# Designing a nanobody against a rhodanese-related sulfurtransferase

The target is a rhodanese-related sulfurtransferase from Cystobacterineae.

Target sequence: MLDDLEWLEQWYAAQCQGDWAEDRGVVIESLDNPGWMLRVDLRGTALEGRTTEALVHRSGEPPSEENGNLGGEEWMECSIKEGRFVGAGDPTKLRALLRCFRAWAEQE

Starting nanobody, numbered sequentially rather than by an antibody scheme: QLQLVESGGGLVQAGGSLRLSCTASGSTNDMGWFRQGPGKEREFVAVIRKYLGSTYYVDSVKGRFTISRDNAKNTLYLQMNSLKSEDTAVYYCAAQSAGTNKYQYWGKGTRVTVSS

Here is the predicted structure of the unmutated complex.
């Protein structure tokens, strides 16, 4: 239960009871910024009651002329939007995105 | 080669509003507005991210300016309300291309003058 990927697998498996998995689920993909995206559909899960739109986490330098290329290279943002947890970050942030979702999901 | 064309600048009285537009010749990643006032360095104004649609604003324009984009039209907007004389500048549209985190493409700018 300490590994965030293992936690996500177990969380996902718990949601696969019934018809949630047909049109919903989890997407992890690379971005051409470059970077990573994590998107989790919360509708029909135990987390559906927590879908009020919100900024969950934002880090990294604000955009600028100087940091618009690798100079603003460390960035990450996670939000609740349209019934989904959505996160994106620079190429080093895949594990951080998983951690962000887990931390958010485990809050009470 | 991506081209960006701004429009909507002009002369406006303090307290007034303007809406700037920027049409891109093709798809882009993040887009933003930068401005350069008289005798000043060019500064960040607002950015909208491609993938999350998240917006960032310089503190001096928060609550007054709203950035948005229409991806179907490849068009970026800046709604500027409650304009102040310090908002007088040439406003530049800028865009990042795929595979790079640089604002590599820039428009020629549109001038906004806010009179008292």

All structures and binding effects here come from computation, not measurement.

## The binding loops and the target's strands

Do S54Y in the binder's CDR2 loop and G99H and K102T in CDR3 improve on the starting design, our initial reference?

Prediction: The mutant ranks lower and is set aside. In the reference, binder S54 hydrogen-bonds to target E77, G99 pairs backbones with target D32, and K102 rests against target N69. The mutant cannot be placed reliably, so which mutation matters is unclear.

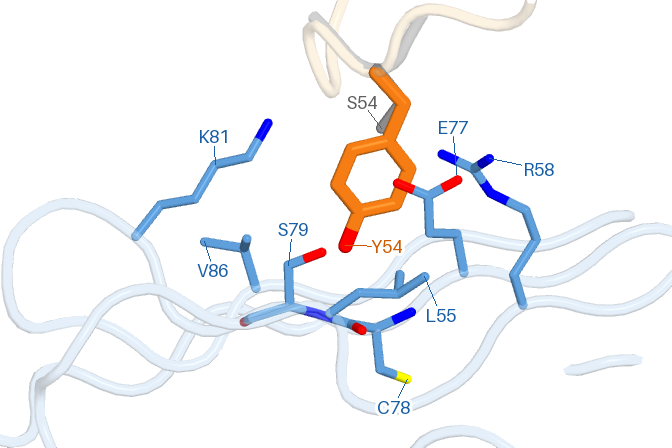
S54Y overlaid on the reference pose near target E77 and K81, with the old side chain gray, the new one orange and target residues blue. These views use one predicted model apiece and draw its polar contacts as dashes; the discussion ignores those that don't recur across predictions.

What does D30Y in CDR1 do?

Prediction: Predicted affinity is lower. The aspartate only grazes target N33, and the tyrosine mutant has no dependable pose. So faint a contact does not explain the loss.

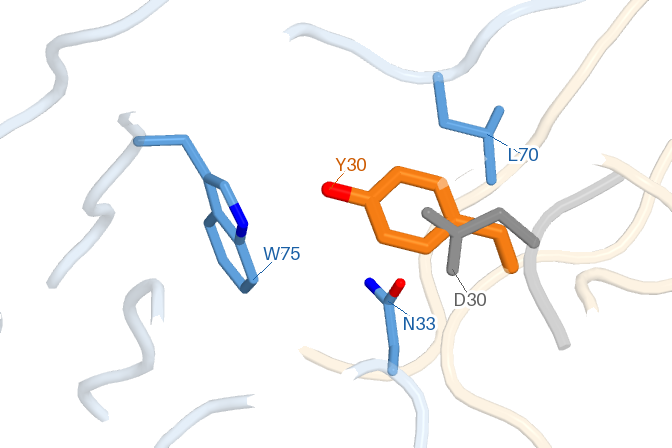
D30Y near target N33, L70 and W75.

How about G53E in CDR2 with A98H and G99Y in CDR3?

Prediction: The combination is predicted to be harmless, and the reference stays. Binder G53 was barely in reach of target K81, while A98 packed against target D32 and G99 bonded to its backbone. Neither E53 nor H98 finds a lasting partner, and Y99 just brushes target N33 and P34. Those D32 contacts appear dispensable in this setting.

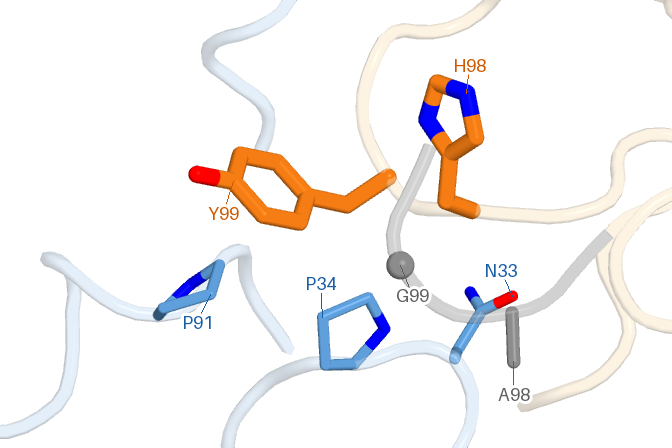
G99Y and A98H near target N33, P34 and P91, with the old binder overlaid on the new pose.

What follows from R49P and L52V in CDR2, plus G99R?

Prediction: This mutant scores below the reference. Binder R49 lay against target W75, L52 against target E77, V86 and A88, and G99 bonded to target D32. No trustworthy pose emerges. Valine may be too short to cover that strand surface, but its effect is not isolated.

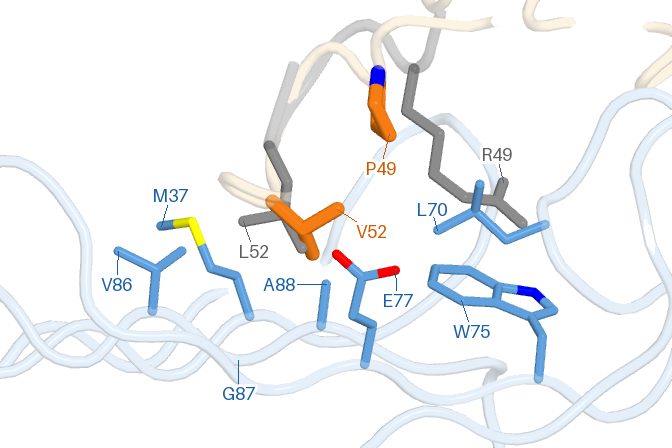
L52V and R49P near target W75, E77, V86 and A88.

What if CDR2 takes R49F, K50Y and Y51P together?

Prediction: Predicted affinity is far higher, and this mutant becomes the reference. Binder F49 packs against target R58 and L70, where arginine met W75. K50 hardly reached target D32, whereas Y50 lies against target N33 and makes backbone hydrogen bonds to N33 and R58. P51 keeps target L31 and adds A88, giving up N33, M37 and a hydrogen bond to D32.

The pose also shifts. Binder L52, N101 and K102 gain contacts with target G87, G68 and E66, respectively, while others go, including binder V47 against target P63. Proline may favor a useful loop shape, though this comparison credits only the trio.

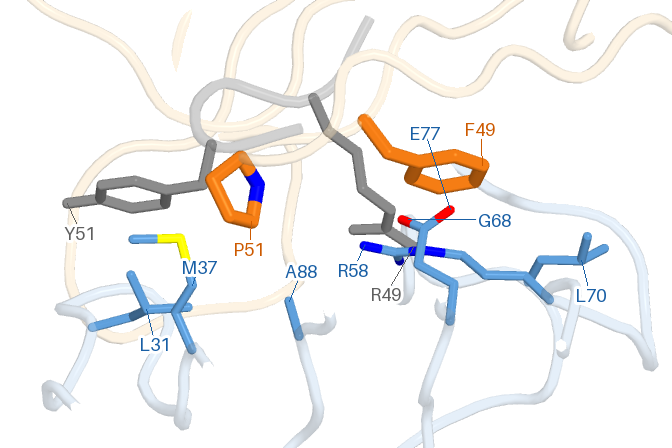
Y51P and R49F among target L31, R58, L70 and A88.

With those mutations carried forward, how does Y50D fare?

Prediction: It is expected to be a much weaker binder. Tyrosine's packing and backbone bonds give way to glancing contact with target N33 and R58. The ring may help hold the backbone where it can bond.

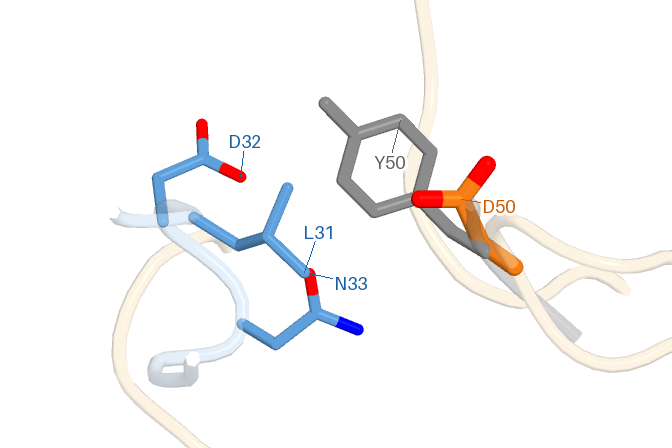
Y50D beside target L31, D32 and N33.

## Around target G68 and the V86 strand

What happens when D30R reverses a charge in CDR1?

Prediction: The mutant ranks far lower. Binder D30 only skims target G68 and N69, and the arginine version cannot be positioned with confidence. Since tyrosine also hurt, the site may need a small or acidic residue, although the contacts do not show why.

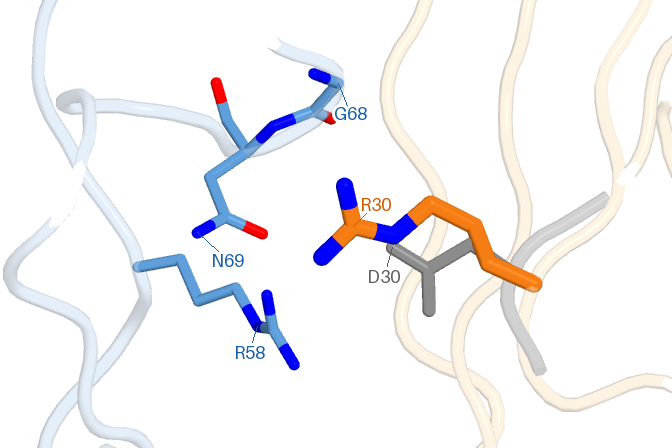
D30R overlaid on the reference pose near target R58, G68 and N69.

And Q96D, near the start of CDR3?

Prediction: It is predicted to be very harmful. The glutamine sits at the fringe of target G68 and N69, and no reliable pose remains after the mutation. One possibility is repulsion from that target loop's E65 and E66.

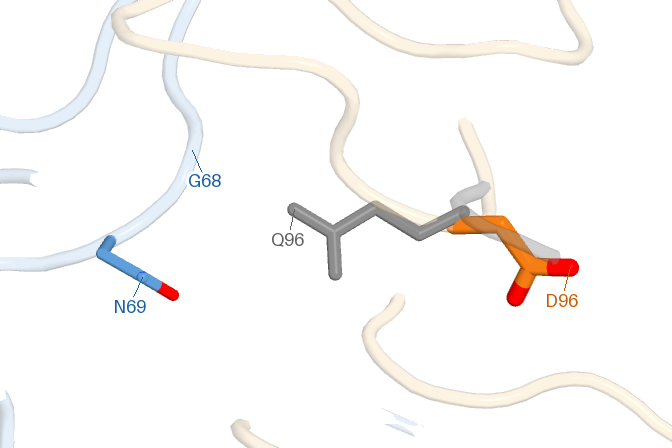
Q96D overlaid on the reference pose beside target G68 and N69.

Does L52H suit CDR2?

Prediction: Predicted affinity is much lower. Binder L52 covers target E77, V86, G87 and A88 and makes a backbone hydrogen bond to target K81. The mutant's placement is uncertain. A flat, polar histidine probably matches this largely nonpolar patch less well.

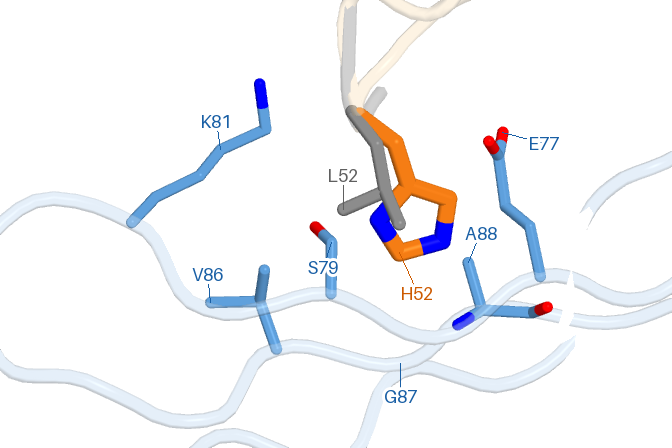
L52H overlaid on the reference pose near target E77, K81, V86 and A88.

## Between target N33 and L70

What does G99S do in CDR3?

Prediction: The mutant scores below the reference. Glycine's backbone bonds to target D32 and N33 fade to marginal contact, though binder S54 gains target V56. Glycine's flexibility may help this pose, but it is no universal requirement, since G99Y was tolerated in an earlier combination.

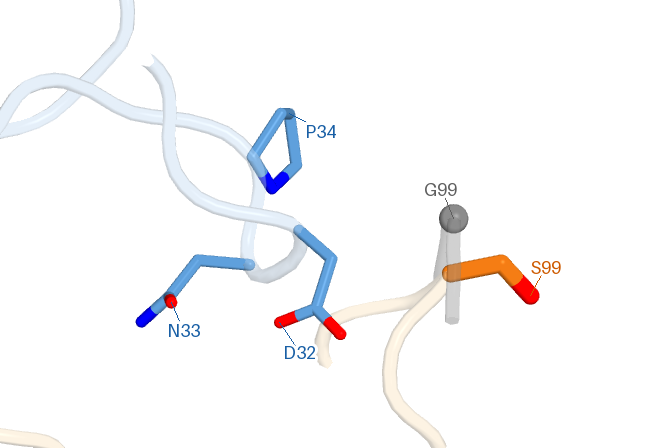
G99S beside target D32, N33 and P34.

How does Y50S fare alongside the CDR3 mutations N101Y and Y103E?

Prediction: A weaker binder is expected. S50 only brushes target N33 and W75, losing the bonds Y50 made. Binder N101 and Y103 had paired backbones with target G68 and E65, and neither replacement holds a steady contact. The pose shifts, taking binder F34 off target S64 and E65 and breaking binder N29's bond to target D32. This mutant alone cannot apportion the blame.

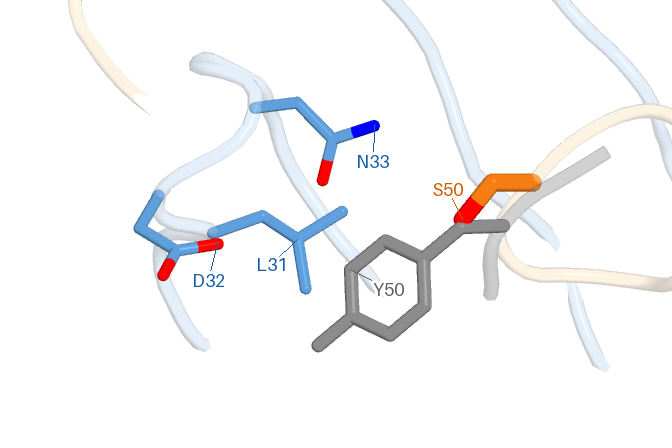
Y50S near target L31, D32 and N33.

What if F49R restores the original arginine in CDR2?

Prediction: The reversal ranks lower. Arginine keeps phenylalanine's contact with target L70 and forms a salt bridge to target E77, but brings positive charge close to target R58, where the ring had packed. Binder F34 also loses target E65, and L52 loses target G87. Repulsion and lost packing seem to outweigh the salt bridge, suggesting that F49 contributes to the CDR2 trio's gain.

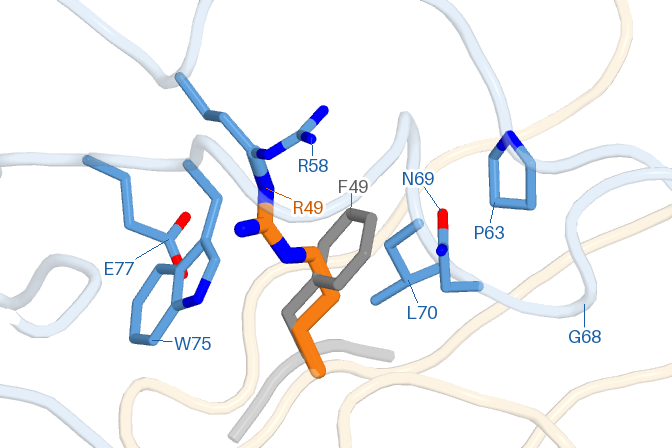
F49R among target R58, L70 and E77.

What about F49K and L52T in CDR2 with K102H in CDR3?

Prediction: Together they are predicted to be very harmful. They replace the ring against target R58 and L70, the leucine on the target's strands, and the lysine salt-bridged to target E66. No credible pose results. Lysine at binder position 49 could suffer the same repulsion as arginine, but any of the three may contribute.

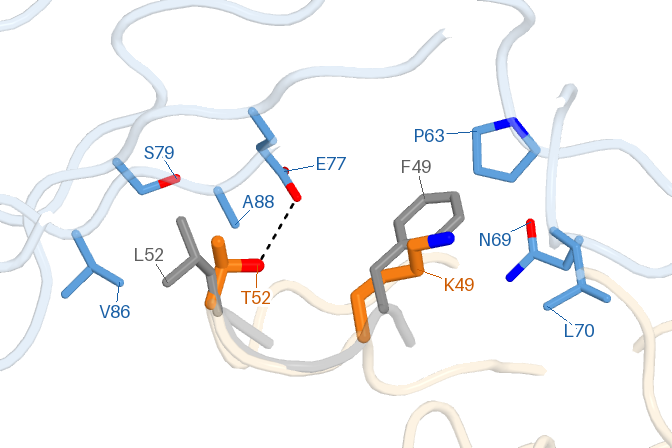
L52T and F49K near target L70, E77, V86 and A88.

What does N101Y do by itself?

Prediction: It scores far above the reference and takes its place. Asparagine offered only a backbone bond to target G68. Tyrosine keeps that bond, packs against target N33, P34, N67, N69, E73 and W75, and hydrogen-bonds to W75 and the P34 backbone. Binder F49 also gains target N69, while G99 loses its bond to target N33.

A large ring with a polar tip seems well suited to bridging these target loops. The earlier loss with N101Y therefore probably came from Y50S, Y103E or both: companions can hide a useful mutation.

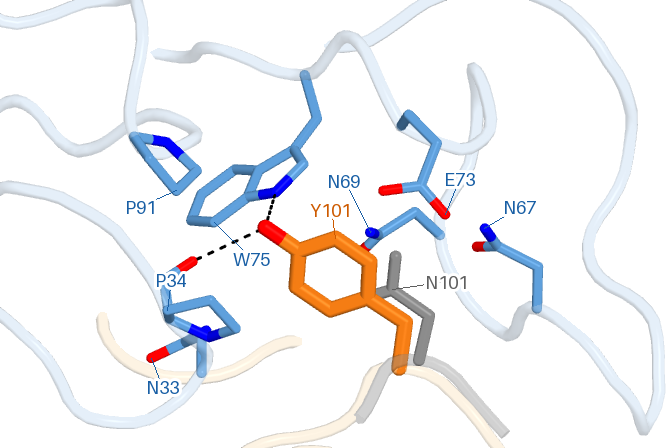
N101Y among target N33, P34, N67, N69, E73 and W75.

## The strand patch and target D32 and E65

With Y101 in place, how does L52H fare?

Prediction: It again ranks far lower. Leucine lies on target E77, V86 and G87 with its backbone bond to K81, whereas histidine leaves the pose unresolved. The added CDR3 contacts apparently cannot stand in for this patch.

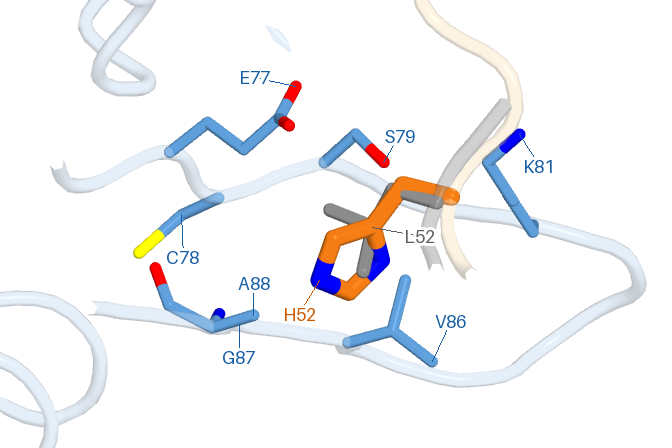
L52H overlaid on the reference pose near target E77, K81, V86 and G87.

What is the effect of T100S in CDR3?

Prediction: Predicted affinity is about the same, and the reference keeps threonine. Both residues pair backbones with target N33, so threonine's extra methyl group seems to matter little.

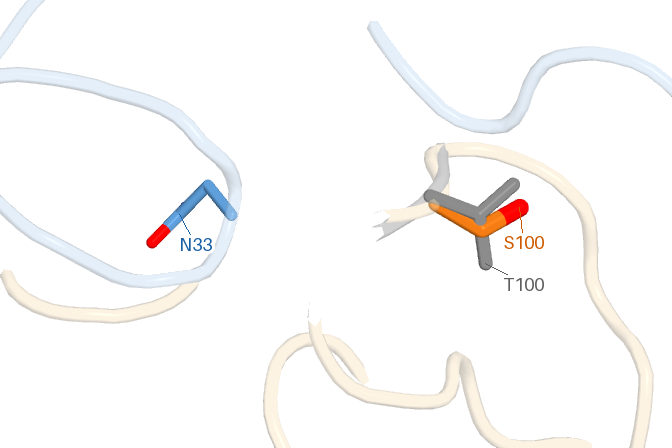
T100S beside target N33.

What happens with N29G in CDR1?

Prediction: The mutant is expected to be a weaker binder. Asparagine hydrogen-bonds to target D32, while glycine makes no lasting contact, and binder L52 also loses target G87. The missing polar side chain plausibly accounts for the drop.

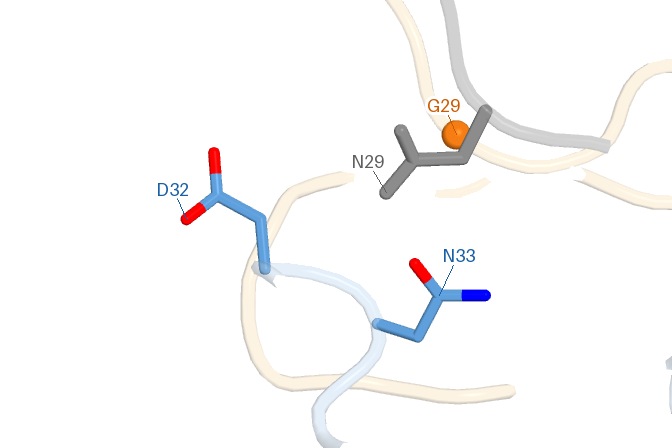
N29G near target D32 and N33.

And Y103Q in CDR3?

Prediction: It scores below the reference. Tyrosine packs against target G68 and pairs backbones with target E65, and glutamine does neither. As the pose shifts, binder F34 moves from target S64 and E65 to G68 and L70, and binder R42 loses its salt bridge to target E65. The ring may keep this target loop aligned with the nanobody framework.

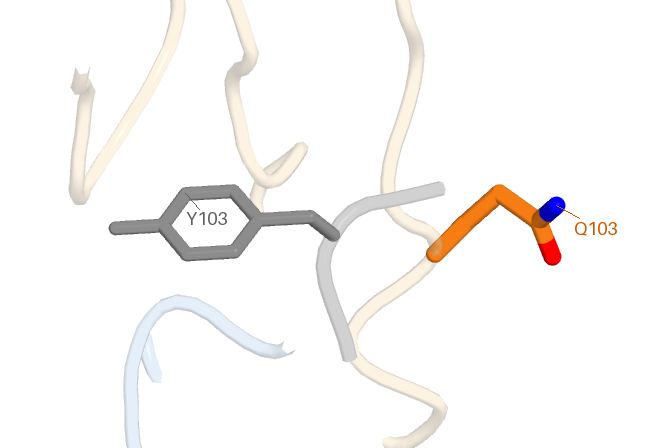
Y103Q, with the old binder overlaid on the new pose.

## The whole interface

The best design carries R49F, K50Y, Y51P and N101Y. It ranks far higher than the start, and its interface is predicted with confidence.

Final sequence: QLQLVESGGGLVQAGGSLRLSCTASGSTNDMGWFRQGPGKEREFVAVIFYPLGSTYYVDSVKGRFTISRDNAKNTLYLQMNSLKSEDTAVYYCAAQSAGTYKYQYWGKGTRVTVSS

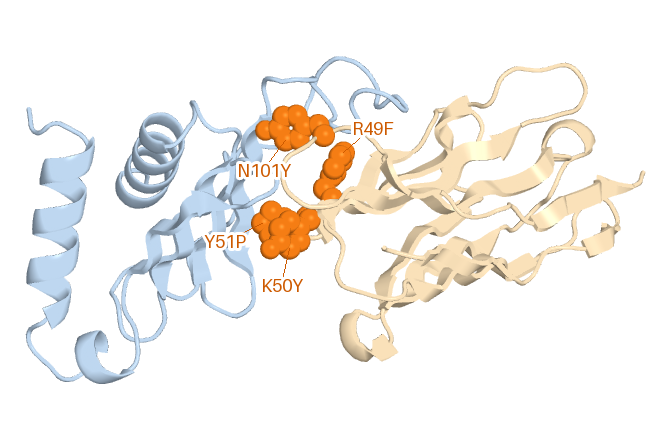
The final complex, with the target pale blue, the binder pale orange and the side chains that differ from the start as orange spheres.

The predictions favor a CDR2 with an uncharged aromatic at 49 against target R58 and L70, tyrosine at 50 beside target N33, and leucine at 52 on the target's strands. Proline at 51 accompanies them but is never tested alone. In CDR3, they favor tyrosine at 101, bridging the target's loops and W75, and tyrosine at 103 beside target E65 and G68. Polar support comes from binder N29 bonding to target D32, and from binder R42 and K102 pairing with target E65 and E66.

On the binder, the predictions argue against positive charge at 49, small polar residues at 50, histidine at 52 and serine at 99. They also favor keeping D30 and Q96, where the replacements tried are costly even though the original residues scarcely reach the target.